The target is an HTH marR-type domain-containing protein from Bacillales.

Target sequence: MHTAEFARLLDLIVKDYQTHMEEELAPTLTTSQLTVLELLEQQGNLKPSDLIPFLSTTPAAVTMLLDRMERGELIRRDRDENDRRNVWVSITDKGQSEVRRGIEVRNAYLSGVLNRISSHNQQLLVFLLGKISGTK

Starting nanobody, numbered sequentially along the chain: QVQLVESGGGLVQPGGSLRLSCAASGFTLYKYYNYWVRQAPGKGPEWLSHMEARNGITKYTDSVKGRFTISRDNAKNTLYLQMNSLKPDDTAVYYCVALMVGYGGRSYWGQGTQVTVSS

A model of the two together, with the target as the first chain:
């Protein structure tokens, strides 16, 4: 049983990662904004309600986040011409540049961390994390 | 509900070919990162190949580059792995993985299909 050791190491790794990302993405991007941009690239245009499960937050918090992102020109919100109740969120050219930068920052950091262990153990680590974090 | 089902495994002689299929139901496969991972008996897992979400860009590990080809049929919601020039070292259980990145993201794993390369 290694629950306590796992909890301490997980907390340490997550805090270091989050701190690094916050520092390197600032001032033009936050980690929550990076999440939205990645989702838009992966899933295509989305409604604000589609983002709620992925951000684990409230509809009001999603609206505030999107307001900030639109002011920063990272996204655009457009009403459906045929149904004004539908609002579509899309990524802008500036948003695309920022998500690319964010992914590069993340990859550089994580590559540095993973290079502390062998390629074999990196593959094992990712496999085991997949098993405990995923659904079948 | 959500399911990934691998098929197409079996026994094949060295130098032979197999095509693995991974049929997805309950979600749209091209909206996820798609991976093939294998695990040989007594060995660690090996992440062989992936296809990026939407844009379809493919990557391969060195051990299979040139011999294996990942592809996807979006109309059938199915991922494929064409395996040519098979070697005994390719003997393993092969898994299909679909990954959605970001907070609240999910990974889906198939149950695997056995590939055995033996004379």
């Amino acid at each position: 049983m290694h629950t306590a050791e796992f909890a301490r190491l997980l907390d340490l790794i997550v805090k270091d990662y989050q701190t690094h990302m916050e520092e390197e993405l600032a001032p033009t991007l936050t980690t929550s904004q990076l999440t939205v941009l990645e989702l838009l690239e992966q899933q295509g245009n989305l409604k604000p309600s589609d983002l709620i499960p992925f951000l684990s937050t409230t509809p009001a918090a999603v609206t505030m986040l999107l307001d900030r992102m639109e002011r920063g020109e990272l996204i655009r919100r457009d009403r459906d011409e045929n149904d004004r109740r539908n609002v579509w969120v899309s990524i802008t050219d500036k948003g695309q540049s920022e998500v690319r930068r964010g992914i590069e920052v993340r990859n550089a950091y994580l590559s540095g961390v993973l290079n502390r262990i062998s390629s074999h153990n990196q593959q094992l680590l990712v496999f085991l994390l997949g098993k405990i974090s995923g659904t079948k | 509900q959500v399911q990934l089902v691998e098929s197409g495994g079996g026994l094949v002689q060295p130098g032979g070919s197999l095509r693995l299929s991974c049929a997805a139901s309950g979600f749209t496969l091209y909206k996820y990162y798609n991976y093939w991972v294998r695990q040989a008996p007594g060995k660690g897992p090996e992440w062989l190949s992936h296809m990026e979400a939407r844009n379809g860009i493919t990557k391969y590990t060195d051990s299979v580059k040139g011999r294996f080809t990942i592809s996807r049929d979006n109309a059938k919601n199915t991922l494929y792995l064409q395996m040519n020039s098979l070697k005994p070292d390719d003997t393993a259980v092969y898994y299909c993985v679909a990954l959605m990145v970001g907070y609240g993201g999910r990974s889906y794993w198939g149950q695997g299909t056995q590939v055995t390369v033996s004379s």

Every structure and binding effect described here is a computational prediction, not a measurement.

Is there any predicted binding penalty from S107Y and Y108L together? Yes, a large one. In the starting design, these CDR3 residues skim the target's C-terminal end, S107 near G130 and S133 through T135, and Y108 near T135. The candidate cannot be placed reliably on the target, so its new contacts are unknown. Tyrosine may be too bulky at 107, but losing the ring at 108 could also matter. The starting design remains the current lead.

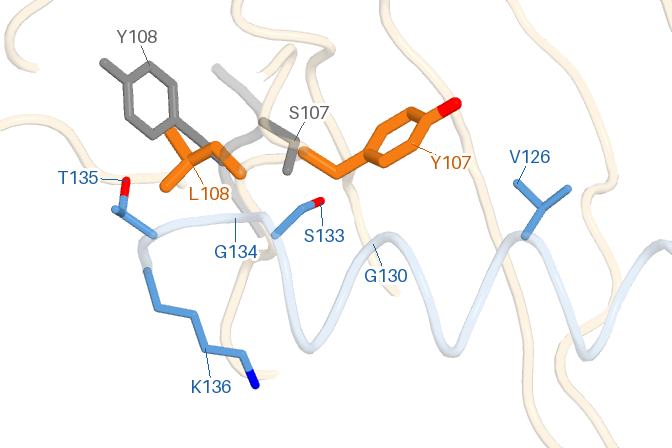
S107Y and Y108L are overlaid on the earlier pose near target G130 and S133 through K136, with old side chains gray, new ones orange and target residues blue. The close-ups each come from a single predicted structure, whose polar contacts are dashed; the text counts only contacts that most of the models share.

The Y103L candidate and the current lead are predicted to bind about equally: true or false? False; the candidate is predicted to bind worse and is dropped. In CDR3, Y103 rests against the target's helical T35. Leucine keeps a hydrophobic side chain but replaces the flat ring and hydroxyl with a branched shape. That shape may fit poorly here, although no dependable model of the complex emerges to show it.

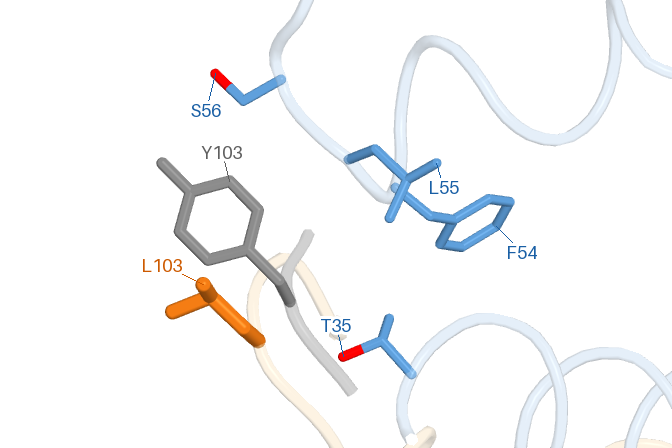
Y103L is laid onto the earlier pose beside target T35, F54, L55 and S56.

Where does Y33P land relative to the current lead in predicted binding? Far below it. Y33, in CDR1, only grazes target Q42, and the proline version has no well-defined binding position. So light a contact hardly explains the loss. Proline restricts the backbone and removes its amide hydrogen, so a change in loop shape is a plausible cause. The tyrosine stays.

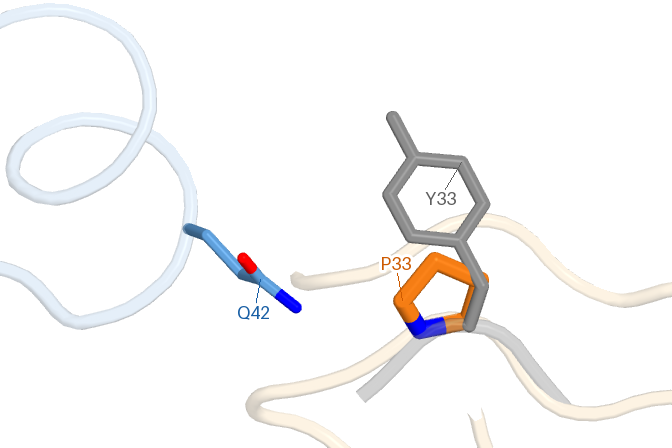
Y33P is superimposed on the earlier pose next to target Q42.

Does G105Y carry any computed binding penalty? Yes, and it is not kept. This CDR3 glycine has no consistent contact with the target, yet the nanobody's placement becomes uncertain once tyrosine replaces it. The contacts do not explain the result. The loop may need glycine's flexibility, or may simply lack room for a ring.

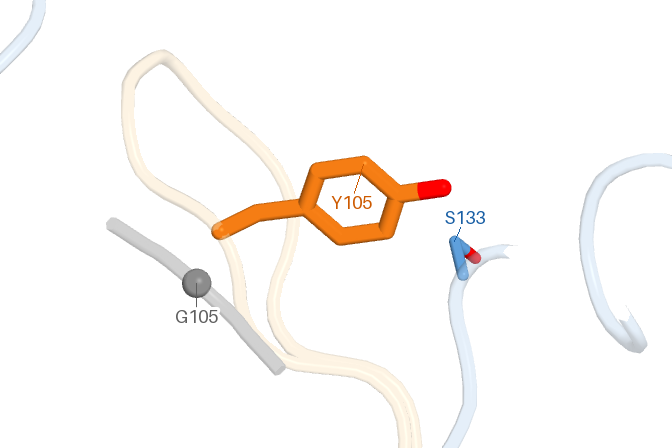
G105Y is shown with target S133.

True or false: V101L, G102A and S107N together leave predicted binding about the same? False; predicted binding improves. All three edits lie in CDR3. Position 101 keeps its backbone hydrogen bond to target Q42. Where glycine had no stable contact, A102 now sits against target E38 and L39, and N107 turns serine's glancing contacts into a hydrogen bond with target S133. In CDR2, A53 also settles against target Q42. An added methyl group and a longer polar side chain plausibly close small gaps, though no edit is tested alone. This candidate becomes the current lead.

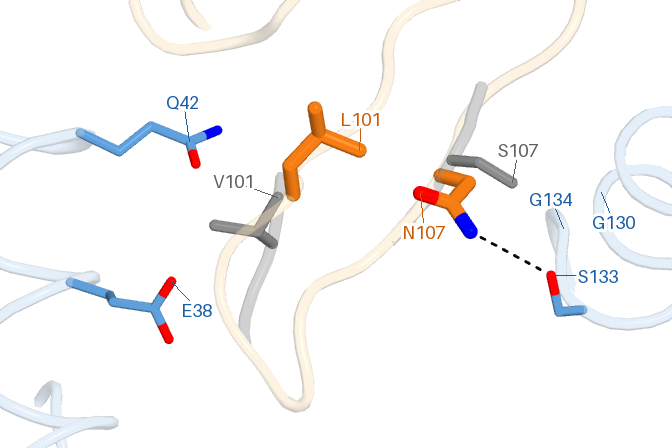
S107N and V101L appear with target E38, Q42, G130, S133 and G134.

How does R106S compare with the current lead in modelled binding? It is on par. The CDR3 arginine only brushes target K136, and serine does the same. Removing a positive charge near a lysine might seem useful, but the result suggests that this side chain contributes little either way in this design. With nothing gained, R106 stays.

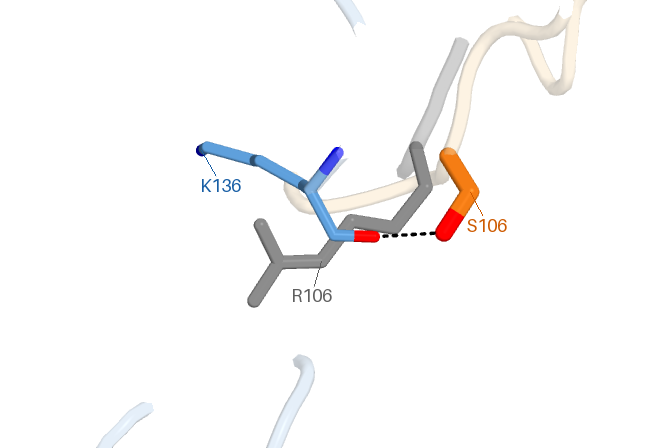
R106S is shown beside target K136.

Is any binding penalty expected from pairing K31N with N107Y? Yes, a heavy one, and neither edit is kept. In CDR1, K31 hydrogen-bonds through its backbone to target Q42 and Q43, and also lies against the latter. In CDR3, N107 bonds to target S133. The candidate has no trustworthy bound arrangement. A shorter residue at 31 could lose packing, and a ring at 107 could crowd a polar contact, but the two effects cannot be separated.

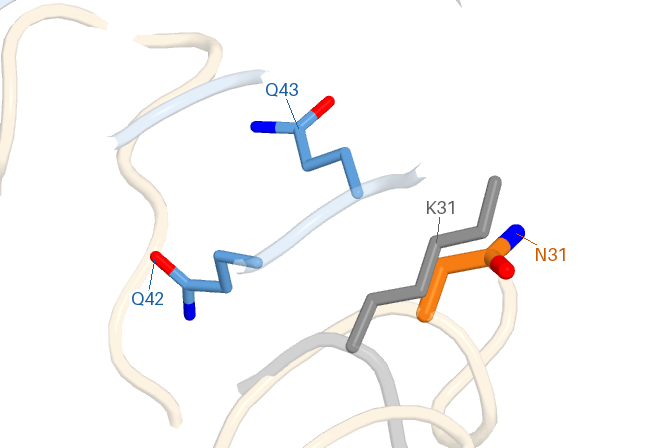
K31N appears with target Q42 and Q43.

Y103G roughly matches the current lead in predicted affinity: true or false? False; its predicted affinity is better. In the current lead, this CDR3 tyrosine makes only faint contact with target T35, E38 and F54. Glycine stays lightly in touch with target T35 and F54, while the nanobody's framework Y95 gains contact with target F127. Removing the ring may let the whole nanobody settle differently. Size alone is an unlikely explanation, since leucine did worse than tyrosine in the starting design. Y103G is carried forward.

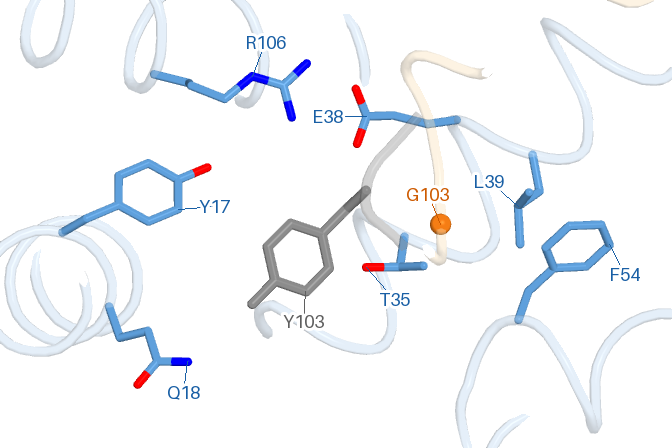
Y103G is shown with target residues including T35, E38, L39 and F54.

Where does the candidate with Y32D and N107R stand in computed binding? Far below the current lead, so it is discarded. Y32, in CDR1, lightly touches target Q42. The nanobody's N107 now bonds to target S133 and also pairs backbone to backbone with target T135. The edited nanobody finds no convincing placement. Replacing a ring with a carboxylate may unsettle CDR1, and arginine may be too long to reproduce asparagine's bond; either could be responsible.

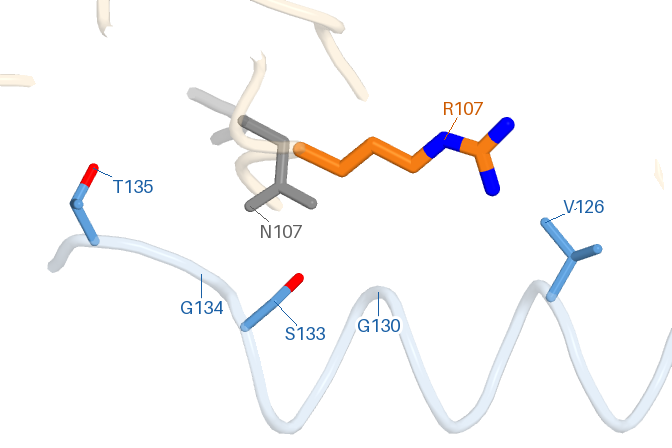
N107R is overlaid on the earlier pose near target G130, S133, G134 and T135.

Do G104P, N107L and Y108H together cost any predicted binding? Yes, a great deal, and the current lead stands. Within CDR3, G104 skims target F54, N107 bonds to target S133 and T135, and Y108 grazes that same threonine. The candidate's contacts cannot be read reliably. Leucine's side chain cannot form hydrogen bonds, proline stiffens a flexible position, and histidine offers a smaller, more polar ring. Any of these might contribute.

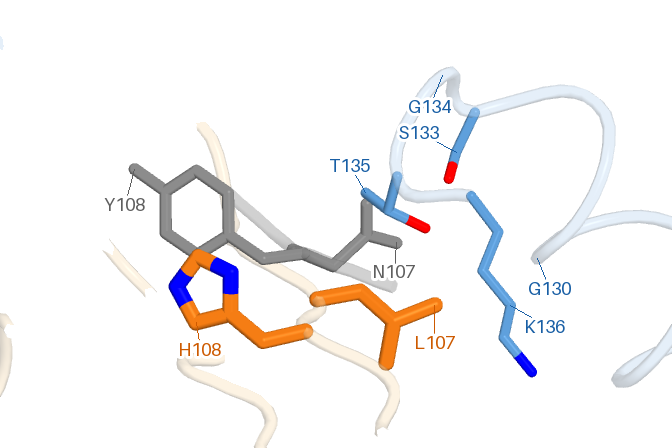
N107L and Y108H appear with target G130 and S133 through K136.

True or false: combining Y33W, L101E and N107S gives about the same modelled binding as the current lead? False; it is predicted to be far worse. The binder's Y33 rests on target Q42, and the backbone of its L101 bonds to that glutamine, while its N107 holds target S133 and T135. No clear binding position survives the edits. Serine at 107 was tolerated in the starting design, which casts some suspicion on the larger ring or new charge near target Q42, without isolating either. None is kept.

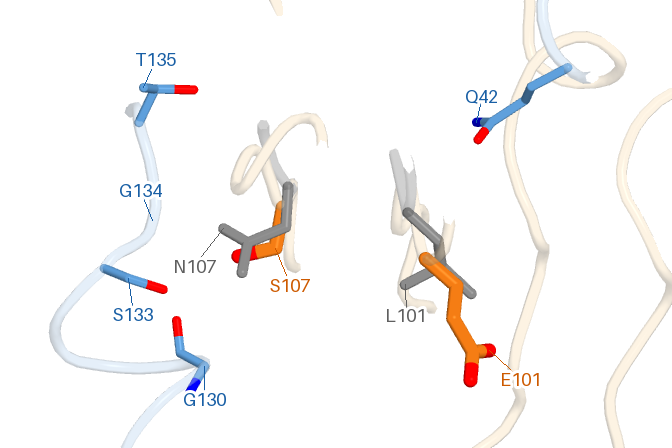
L101E and N107S are laid onto the earlier pose with target Q42, S133 and T135.

Where do L99I, L101P and N107D put a candidate in predicted binding? Far below the current lead, and all three CDR3 edits are dropped. L99 is in marginal contact with target Q42, L101 bonds to it through the backbone, and N107 bonds to target S133 and T135. The new complex is too uncertain to interpret. Proline could disrupt the backbone bond, aspartate lacks asparagine's side-chain hydrogen donor, and isoleucine moves branching closer to the backbone, so there are several possible causes.

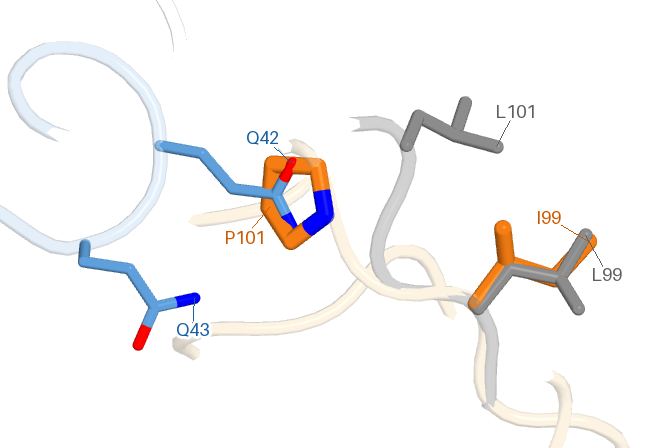
L101P and L99I are superimposed on the earlier pose beside target Q42 and Q43.

Is there a computed binding penalty for A53N, R106M and Y108N together? Yes, a severe one, so the current lead is unchanged. In CDR2, A53 fits against target Q42, while in CDR3, R106 and Y108 just reach target P53 and T135, respectively. The candidate lacks a dependable placement. Position 106 tolerated serine earlier, so crowding at 53 or loss of the ring at 108 seems more likely, though methionine is not ruled out.

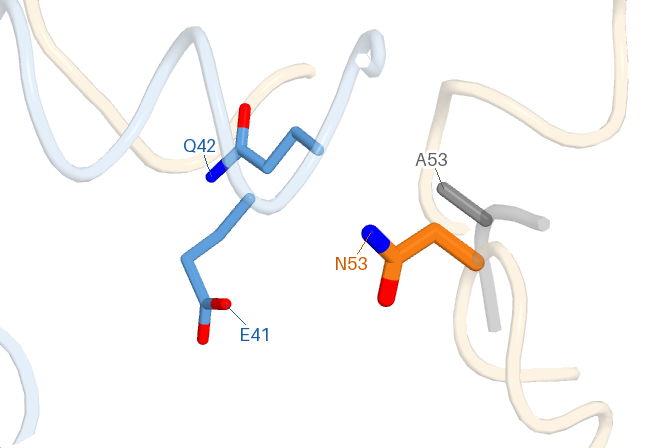
A53N is shown with target E41 and Q42.

A candidate carrying Y32F, A53G and L99Q is expected to bind about as well as the current lead: true or false? False; it is expected to bind far worse and is set aside. These residues come from all three CDRs and converge on target Q42, A53 closely and the others loosely. The edits remove a hydroxyl, remove a methyl and make a hydrophobic side chain polar. Together they may loosen the surface around that glutamine, but there is no reliable complex to confirm this.

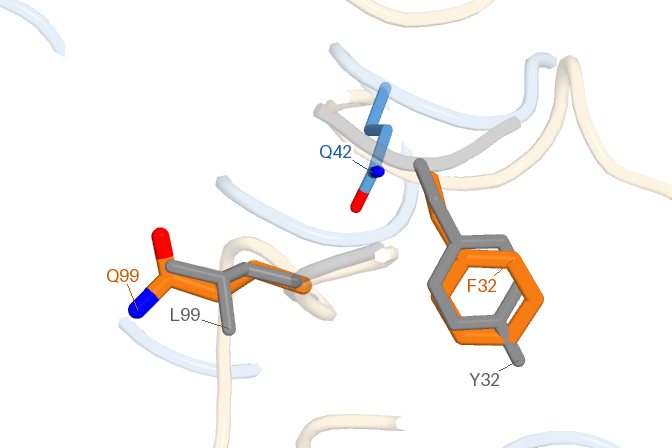
Y32F and L99Q appear beside target Q42.

Where does M100R land against the current lead in modelled affinity? Far below it. This CDR3 methionine lies against target Q43 and F54, and with arginine the nanobody has no settled position on the target. Because the edit stands alone, the loss belongs to position 100. A long, charged side chain probably suits this partly hydrophobic patch poorly. The edit is rejected.

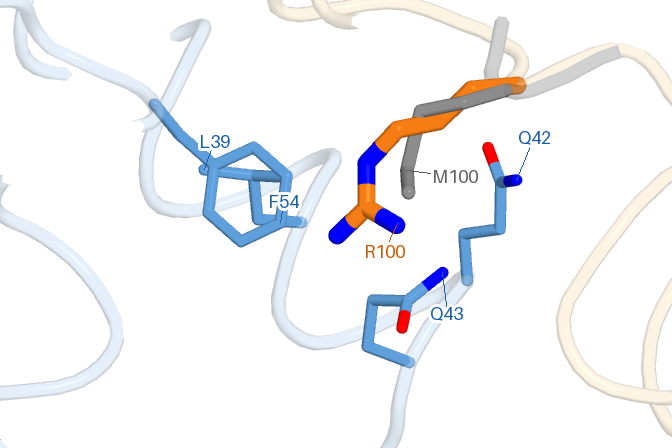
M100R is overlaid on the earlier pose among target L39, Q42, Q43 and F54.

Do L99F and M100L bring any predicted binding penalty? None; they bring a large bonus. In CDR3, F99 only grazes target Q42, as leucine did. L100 keeps methionine's contacts with target Q43 and F54 and adds target L39 and Q42. Farther along the loop, the G103 backbone gains a hydrogen bond to target E38, and Y108 closes onto target T135. Branched leucine may fill the patch better, while phenylalanine may support the loop's shape, but the credit belongs to the pair. Both edits enter the current lead.

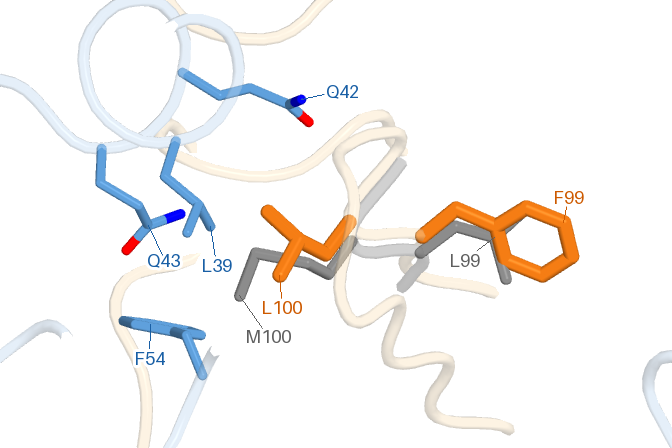
M100L and L99F are shown with target L39, Q42, Q43 and F54.

True or false: the G103Q candidate and the current lead have about equal predicted affinity? True. Glutamine trades the CDR3 glycine's backbone bond to target E38 for contact with target T35. The binder's A102 also loses its packing against target E38, and its R106 loses packing against target F54. Gains and losses appear to cancel, so glycine is not the only workable residue here. With no advantage to the edit, G103 stays.

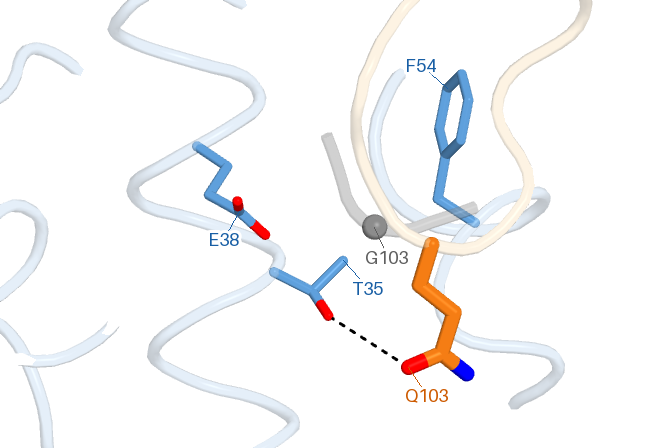
G103Q appears with target T35, E38 and F54.

Where does Y32D alone stand in predicted binding? Far below the current lead, and it is not adopted. The CDR1 tyrosine makes only slight contact with target Q42 and Q43, yet the aspartate version cannot be positioned with confidence. Those contacts do not account for so large a loss; the ring may instead support the binding loops. This edit could also have been enough to sink its earlier pairing with N107R, which leaves arginine's own effect unknown.

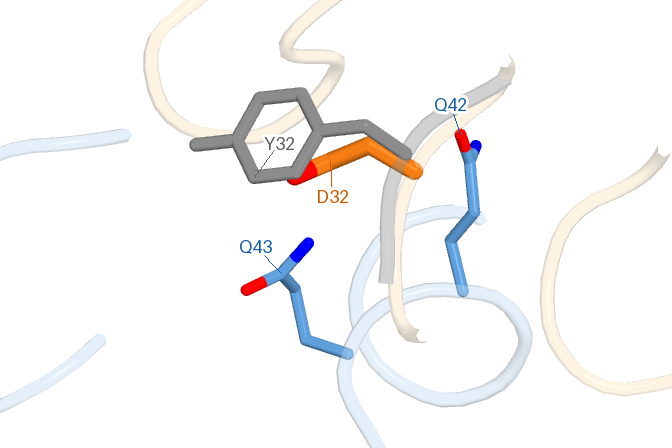
Y32D is laid onto the earlier pose next to target Q42 and Q43.

The best design overall carries L99F, M100L, V101L, G102A, Y103G and S107N, all in CDR3. It is predicted to bind far better than the starting nanobody, and its interface is modelled with confidence.

Final sequence: QVQLVESGGGLVQPGGSLRLSCAASGFTLYKYYNYWVRQAPGKGPEWLSHMEARNGITKYTDSVKGRFTISRDNAKNTLYLQMNSLKPDDTAVYYCVAFLLAGGGRNYWGQGTQVTVSS

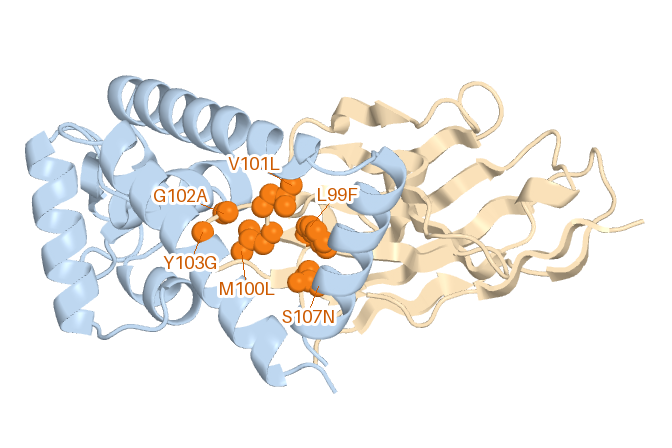
The whole final complex shows the target in pale blue and the binder in pale orange, with side chains that differ from the start as orange spheres.

The predictions favor a binder that covers two areas of this target. At the target's C-terminal helix, the hydrophobic and aromatic framework residues V37, P45, W47, Y95 and W109 gather around target F127, with hydrogen bonds from W47 to target Q123 and from W109 to target G130. These framework positions are never edited, so their importance is inferred from contacts alone. Nearby, the favored design has a compact, neutral amide at 107, bonding to target S133 and through its backbone to target T135, with tyrosine beside it at 108.

The other area comprises target E38, L39, Q42, Q43 and F54. Here the predictions favor a hydrophobic CDR3 stretch: phenylalanine at 99 paired with leucine at 100, a backbone at 101 free to bond to target Q42, and a small alanine at 102. Glycine or glutamine serves at 103. The binder's K31, Y33, A53 and R54 complete the surface around target Q42 and Q43.

The clearest things to avoid, each predicted to weaken binding on its own, are aspartate at binder position 32, proline at 33, arginine at 100, leucine at 103 and tyrosine at 105. Bulky or charged residues at 107, replacements for Y108 and prolines within CDR3 also fare badly, although they appear only alongside other edits. Even a residue with little direct contact, such as the binder's Y32 or G105, can matter to predicted binding.